A binder for this site on ClpS, the bacterial ATP-dependent Clp protease adapter protein, faces a chemically mixed surface, where tyrosine rings and aliphatic side chains lie alongside positively charged arginines and exposed backbone. All structures and binding effects described here are predicted by computation, and none is measured in the laboratory.

Target sequence: MAAPLTPAHAADLPGETRTLPAPQAEGSTRLDRPWKVVVWDDPINLMSYVAYVFQRLFGFSAEVANRKMREVHEEGSSVVATEARERAEFFVSRLHAYGLQATLEKVES

Starting minibinder, 68 residues: SSEELRKRKRRFLRARERELREARRRLREAREAADSDEDPEVVAAAGGVDSLREAFEDYRGFMEKLIQ

Structure prediction before any mutation:
Amino acid sequence: MAAPLTPAHAADLPGETRTLPAPQAEGSTRLDRPWKVVVWDDPINLMSYVAYVFQRLFGFSAEVANRKMREVHEEGSSVVATEARERAEFFVSRLHAYGLQATLEKVES
Amino acid sequence: SSEELRKRKRRFLRARERELREARRRLREAREAADSDEDPEVVAAAGGVDSLREAFEDYRGFMEKLIQ
Repeated sequence: MAAPLTPAHAADLPGETRTLPAPQAEGSTRLDRPWKVVVWDDPINLMSYVAYVFQRLFGFSAEVANRKMREVHEEGSSVVATEARERAEFFVSRLHAYGLQATLEKVES
Repeated sequence: SSEELRKRKRRFLRARERELREARRRLREAREAADSDEDPEVVAAAGGVDSLREAFEDYRGFMEKLIQ
């Protein structure tokens, strides 16, 4: 499970009692264990099917799903999720079951 | 055209049927090697079968609607 980011950035209004948050890992998404789920372009699947799958698996709106699908088609790939490793592997497996090409990529840091 | 969509559907579903058959085989093998269905390998294999079955039915429904 990804550790939740902890609470909102309440300004230091009241007498800040919060010690410094755990190292705010600037560019250290590796500390949050983010793995990108990347879907790659493929000549087999219809673009409308790809967008449909994105809605099914990730709960995207139709607009977001179509945008991601067009990124796949036009840019060769699109990042559809960033998760802890186990969840990212789960999503890659689900995408493979739907016949899409997908891989994990660790967020560069 | 409708004929191209039907050919695409057939090809895709045949490939998925092969994968589903293989996933069911792996589930059987995991069950035979395990002491119970709660064994992690059995649980993982069952999840794989469920995922492929769901995707198969979703694709089939999607294509049927598109062709009709």

In the binder's first helix, Arg8 hydrogen-bonds to the backbone of target Ile44 and rests on Leu46, while Phe12 lies against target Tyr49 and Gly99. In the second helix, Leu52 meets target Ala97, and Ala55 meets Ala97 and Tyr98. Binder Glu54 forms salt bridges with target Arg56 and Arg94, and binder Asp58 engages Arg56 and Tyr98. Further along, binder Tyr59, Phe62 and Met63 together cover target Leu46, Ser48, Tyr49 and Tyr52. Each variant makes one replacement in the working design, the best binder up to that point, and is compared with it.

Tyr59Phe is predicted to be strongly affinity-reducing. Tyr59, in the binder's second helix, rests against target Tyr49, and with phenylalanine there the binder cannot be placed reliably. Only the hydroxyl is removed, which suggests that it matters, although the starting contacts show no hydrogen bond to the target that would explain why.

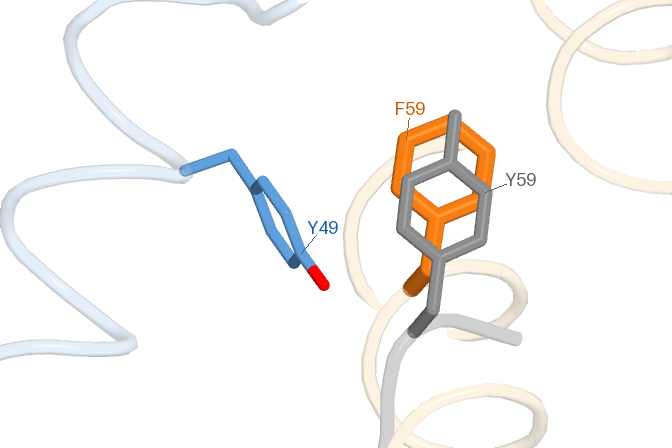
Binder Tyr59Phe beside target Tyr49, with the old side chain in gray, the new one in orange and the target in blue. The close-ups each come from a single predicted structure, whose polar contacts are dashed; the text counts only contacts that most of the models share.

For Arg16Met, the predicted outcome is a large loss of affinity. Arg16, in the first helix, only grazes target Ala97 and Gly99, yet the variant has no dependable binding geometry. Methionine keeps a long, flexible chain but gives up the charge and hydrogen-bond donors. These may be useful here, though such faint contacts do not account for the size of the loss.

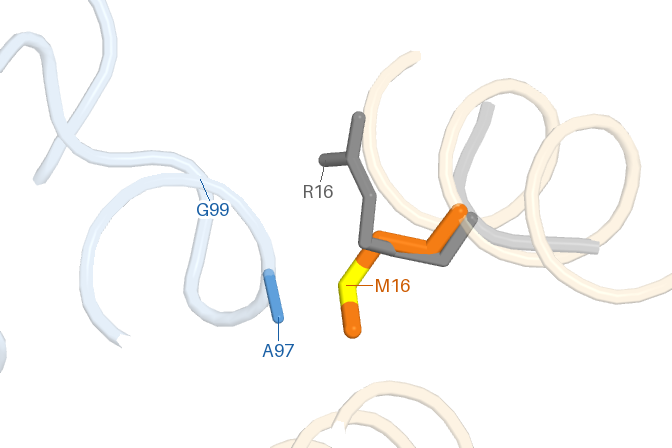
Arg16Met laid onto the earlier design's pose, with target Ala97 and Gly99.

With Phe62Gln on the binder, computed affinity falls far below that of the working design. The second-helix phenylalanine lies across target Ser48, Tyr49 and Tyr52, whereas glutamine yields no trustworthy model of the complex. A flexible polar amide is probably a poor substitute for a broad nonpolar face against the tyrosine rings.

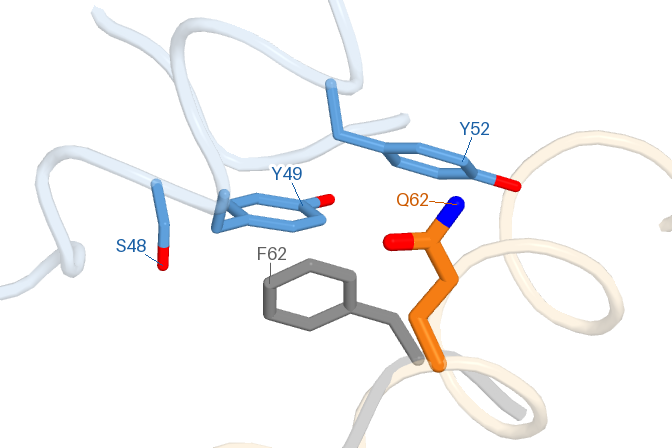
Phe62Gln superposed on the earlier pose, with target Ser48, Tyr49 and Tyr52.

The main point about Phe62Asn is that it greatly weakens the modelled interaction. The ring that covers target Ser48, Tyr49 and Tyr52 again gives way to an amide, and the binder's placement again becomes uncertain. Asparagine is shorter than glutamine, so the shared result points to the missing ring more than to the reach of the amide.

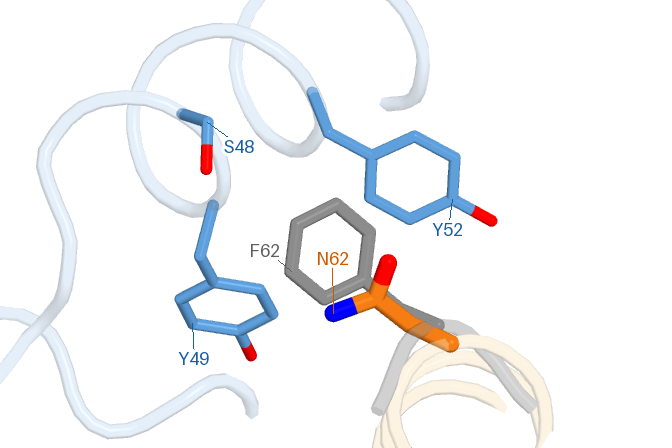
Phe62Asn on the earlier design's pose, beside target Ser48, Tyr49 and Tyr52.

Tyr59Lys is computed to be strongly affinity-reducing. Lysine puts a flexible, charged chain where the binder's ring meets target Tyr49, and no reliable arrangement emerges. Taken with Tyr59Phe, this suggests that neither a ring alone nor a polar tip alone reproduces what tyrosine offers.

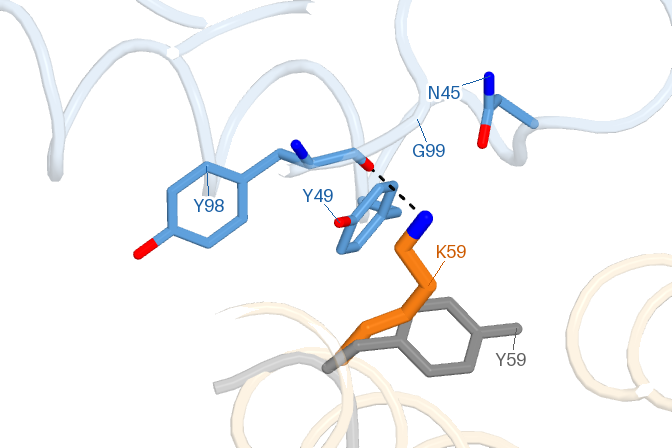
Tyr59Lys with target Asn45, Tyr49, Tyr98 and Gly99.

For Glu54Trp, the expected outcome is a large loss of affinity. The second-helix glutamate pairs with target Arg56 and Arg94, while the tryptophan variant has no well-defined position on the target. Removing a negative charge from beside the arginines is a likely cause, and the bulk of the indole may add to the cost.

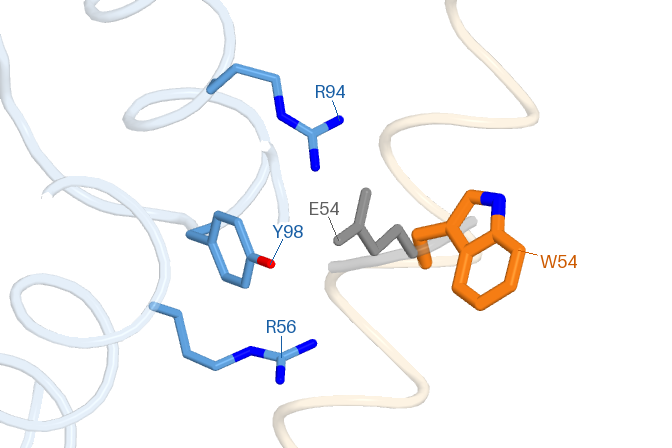
Glu54Trp with target Arg56, Arg94 and Tyr98.

With Phe56Met on the binder, predicted affinity rises far above that of the working design. Neither residue at this second-helix position makes a persistent contact with the target. Elsewhere, however, binder Arg16 gains a hydrogen bond to the backbone of target His96. The effect therefore appears indirect: a slimmer, more flexible side chain may let the binder's helices settle differently against the site. Met56 is carried forward.

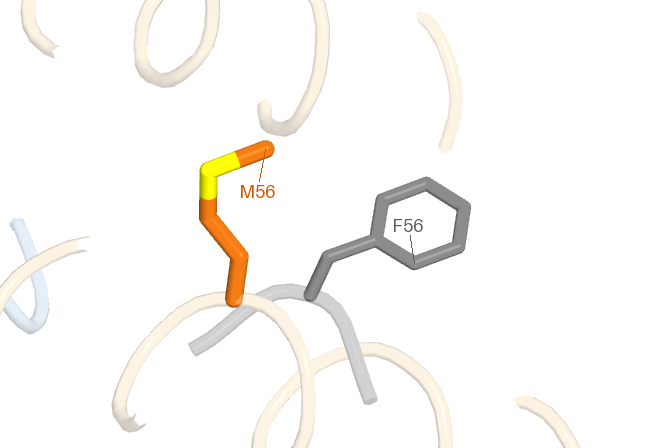
Phe56Met on the binder, with no target residue close enough to be drawn.

The thing to know about Arg16Lys is that it strengthens the predicted interaction. Arginine hydrogen-bonds to the backbone of target His96, and lysine reaches the backbones of both His96 and Ala97. Its compact ammonium group plausibly suits the carbonyl oxygens near the end of this target helix. Binder Asp58 also gains contact with target Tyr52, while binder Phe12 leaves target Tyr49. Lys16 joins Met56 in the working design.

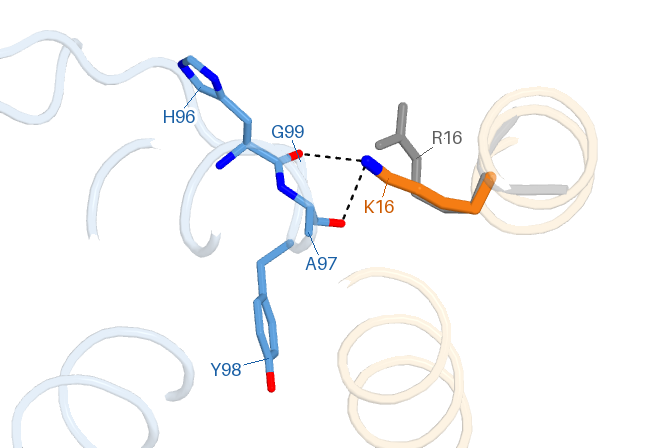
Arg16Lys with the old binder laid onto the new pose, beside target His96, Ala97, Tyr98 and Gly99.

Ala55Ile is predicted to be strongly affinity-reducing. Isoleucine still sits against target Ala97 and Tyr98, but contacts around this second-helix position change. Binder Lys16 loses its hydrogen bond to target His96, binder Phe12 leaves Gly99, and binder Leu52 leaves Ala97. New contacts, between Lys16 and target Ala97 and a hydrogen bond from binder Ser51 to target Arg94, evidently do not compensate. The larger, branched side chain may act as a wedge where alanine allows a close approach.

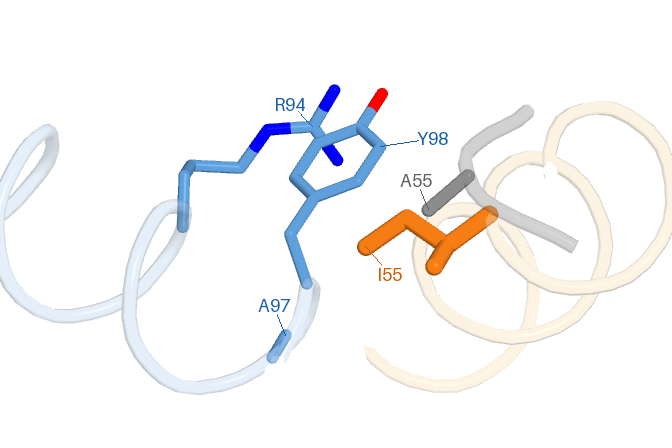
Ala55Ile with target Arg94, Ala97 and Tyr98.

For Arg53Glu, the predicted outcome is essentially no change in affinity. Neither side chain at this second-helix position stays in contact with the target, which is probably why even a charge reversal is tolerated. The target's arginines do not seem to reward an added acid that fails to pair with them. The working design keeps Arg53.

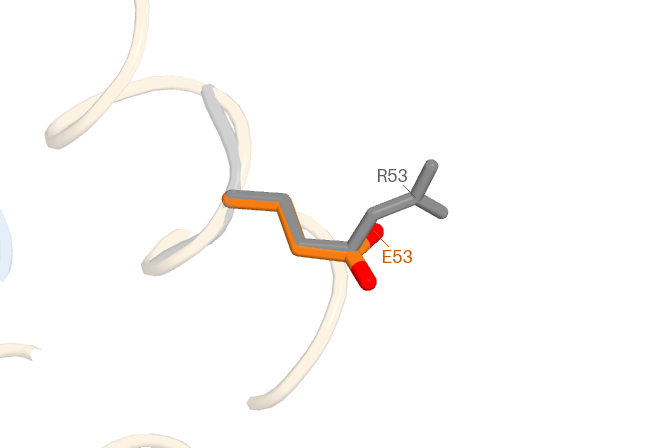
Arg53Glu with the old binder laid onto the new pose and no target residue near enough to show.

With Asp58Arg on the binder, modelled affinity drops far below that of the working design. The second-helix aspartate forms a salt bridge with target Arg56, hydrogen-bonds to Tyr98 and lies against both and Tyr52. Arginine keeps the Tyr98 contacts but brings positive charge close to target Arg56 and Arg94, and the binder shifts, probably through repulsion. Binder Arg8 and Lys16 lose their hydrogen bonds to target Ile44 and His96, respectively, and binder Phe12 moves from Gly99 to Ile44. Binder Glu54 and Ala55 make new contacts with target Ala97, the latter a hydrogen bond between backbones, without offsetting the loss.

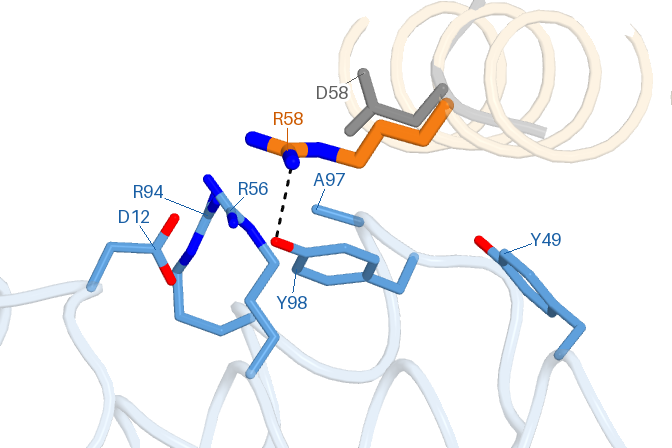
Asp58Arg with the old binder laid onto the new pose, among target residues including Tyr49, Arg56, Arg94, Ala97 and Tyr98.

The main point about Leu52Phe is that it weakens the computed interaction. Both side chains reach target Ala97 from the second helix, but with phenylalanine, binder Phe12 loses contact with target Gly99 and binder Lys16 loses its hydrogen bond to His96. The larger, rigid ring may preserve its own contact at the expense of the first helix's fit.

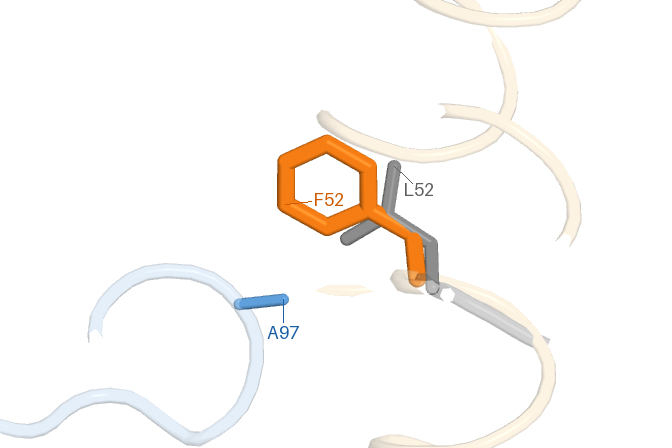
Leu52Phe beside target Ala97, with the old binder superposed on the new pose.

Ala55Trp is expected to be strongly affinity-reducing. The methyl group that nestles against target Ala97 and Tyr98 becomes a bulky indole, and the complex can no longer be modelled with confidence. As with isoleucine, lack of room is the likely explanation.

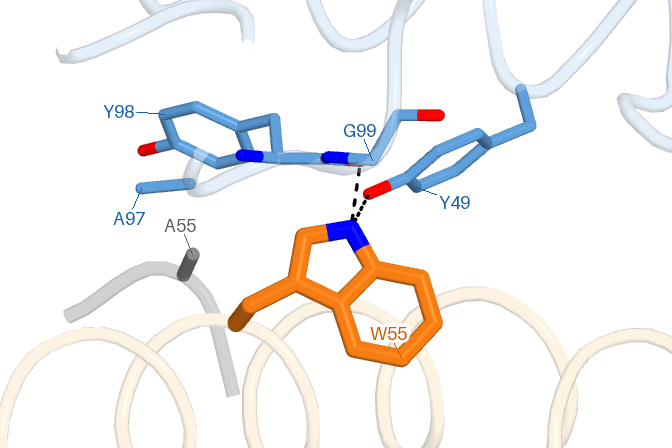
Ala55Trp with target Tyr49, Ala97, Tyr98 and Gly99.

For Lys16Val, the predicted outcome is a large loss of affinity. Valine's short, nonpolar side chain cannot supply lysine's hydrogen bonds to the backbone of target His96 and Ala97, and no reliable binding mode remains. Since methionine also fares poorly here, the position appears to need a positively charged donor as well as length.

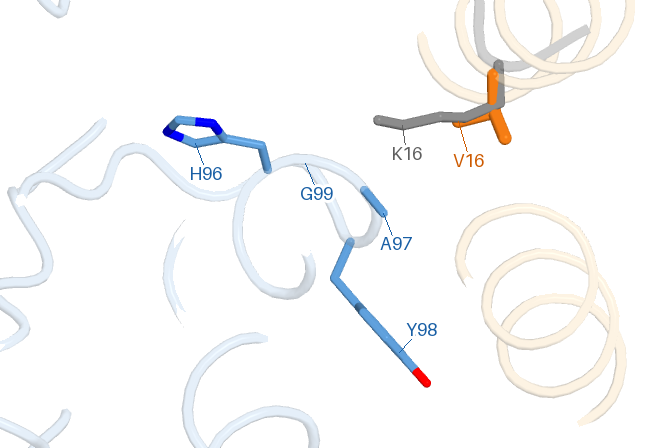
Lys16Val laid onto the earlier pose, with target His96, Ala97, Tyr98 and Gly99.

With Ala55Val on the binder, predicted affinity decreases relative to the working design. Valine retains the contacts with target Ala97 and Tyr98, and binder Ser51 gains a hydrogen bond to target Arg94. However, binder Phe12 leaves target Gly99, and binder Lys16 loses its bond to His96. The penalty is milder than with isoleucine or tryptophan, consistent with a tight space in which added bulk is costly.

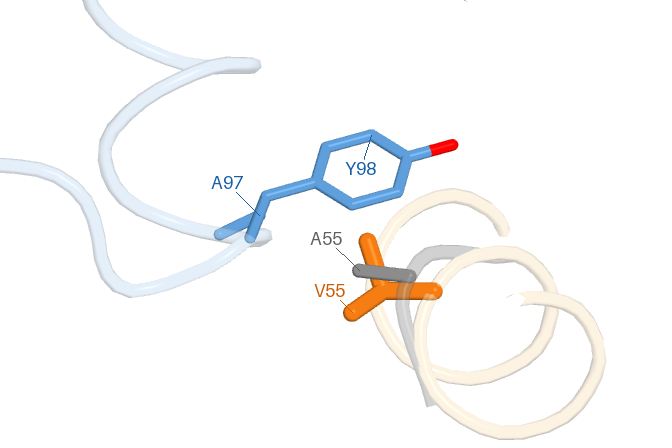
Ala55Val with target Ala97 and Tyr98.

The thing to know about Phe62Arg is that it greatly weakens the predicted interaction. The binder gives up the ring that rests on target Ser48, Tyr49 and Tyr52, and its position becomes uncertain. Arginine can stack on aromatic rings in other settings, but here its charged group apparently cannot stand in for a nonpolar one.

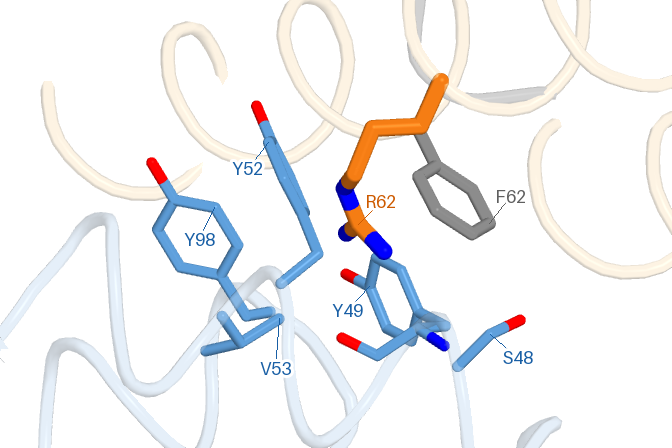
Phe62Arg on the earlier design's pose, with target Ser48, Tyr49, Tyr52, Val53 and Tyr98.

Phe62Lys is computed to be strongly affinity-reducing. No credible complex is obtained once lysine replaces the ring against target Ser48, Tyr49 and Tyr52. Both amides and both basic residues fare badly at this position, which suggests that the patch prefers a hydrophobic partner. Whether that partner must be aromatic is untested.

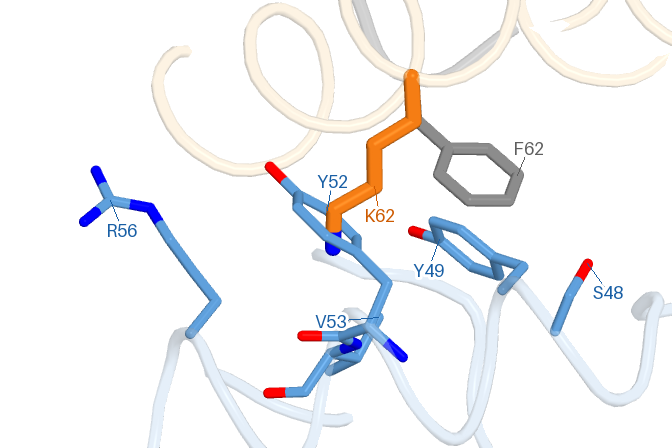
Phe62Lys superposed on the earlier pose, with target Ser48, Tyr49, Tyr52, Val53 and Arg56.

The best design overall carries Phe56Met and Arg16Lys. It is predicted to bind far better than the starting design, and its interface is modelled with confidence.

Final sequence: SSEELRKRKRRFLRAKERELREARRRLREAREAADSDEDPEVVAAAGGVDSLREAMEDYRGFMEKLIQ

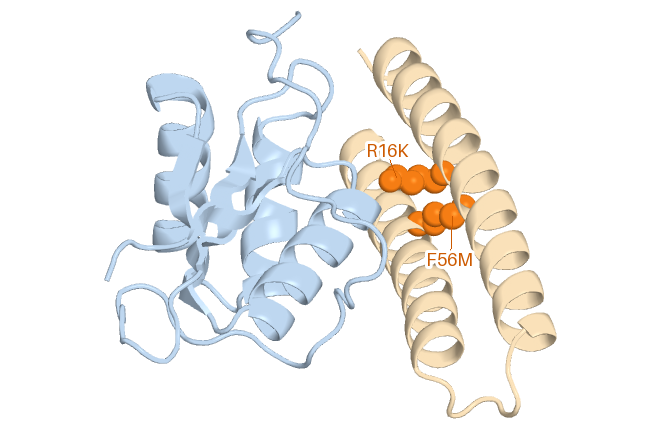
The whole final complex, with the target in pale blue, the binder in pale orange and the side chains that differ from the start as orange spheres.

The predictions favor a binder that meets each part of this site with matching chemistry. Binder Phe62 and Tyr59 supply rings for the patch around target Tyr49, and Glu54 and Asp58 supply acids for the target's arginines. Position 55 does best with alanine against target Ala97 and Tyr98, and position 52 prefers leucine to phenylalanine. Position 16 favors a long, positive donor, lysine ahead of arginine, for the backbone of target His96 and Ala97. Away from direct contact, methionine is favored over phenylalanine at position 56, while position 53 accepts either charge. Binder Arg8 and Phe12 also contribute contacts, although no variant tests them.

The replacements that the predictions disfavor are polar or charged residues at binder position 62, loss of tyrosine at 59, loss of the acids at 54 and 58, nonpolar residues at 16, and extra bulk at 52 or 55, where a side chain can keep its own contacts while disturbing those of the other helix.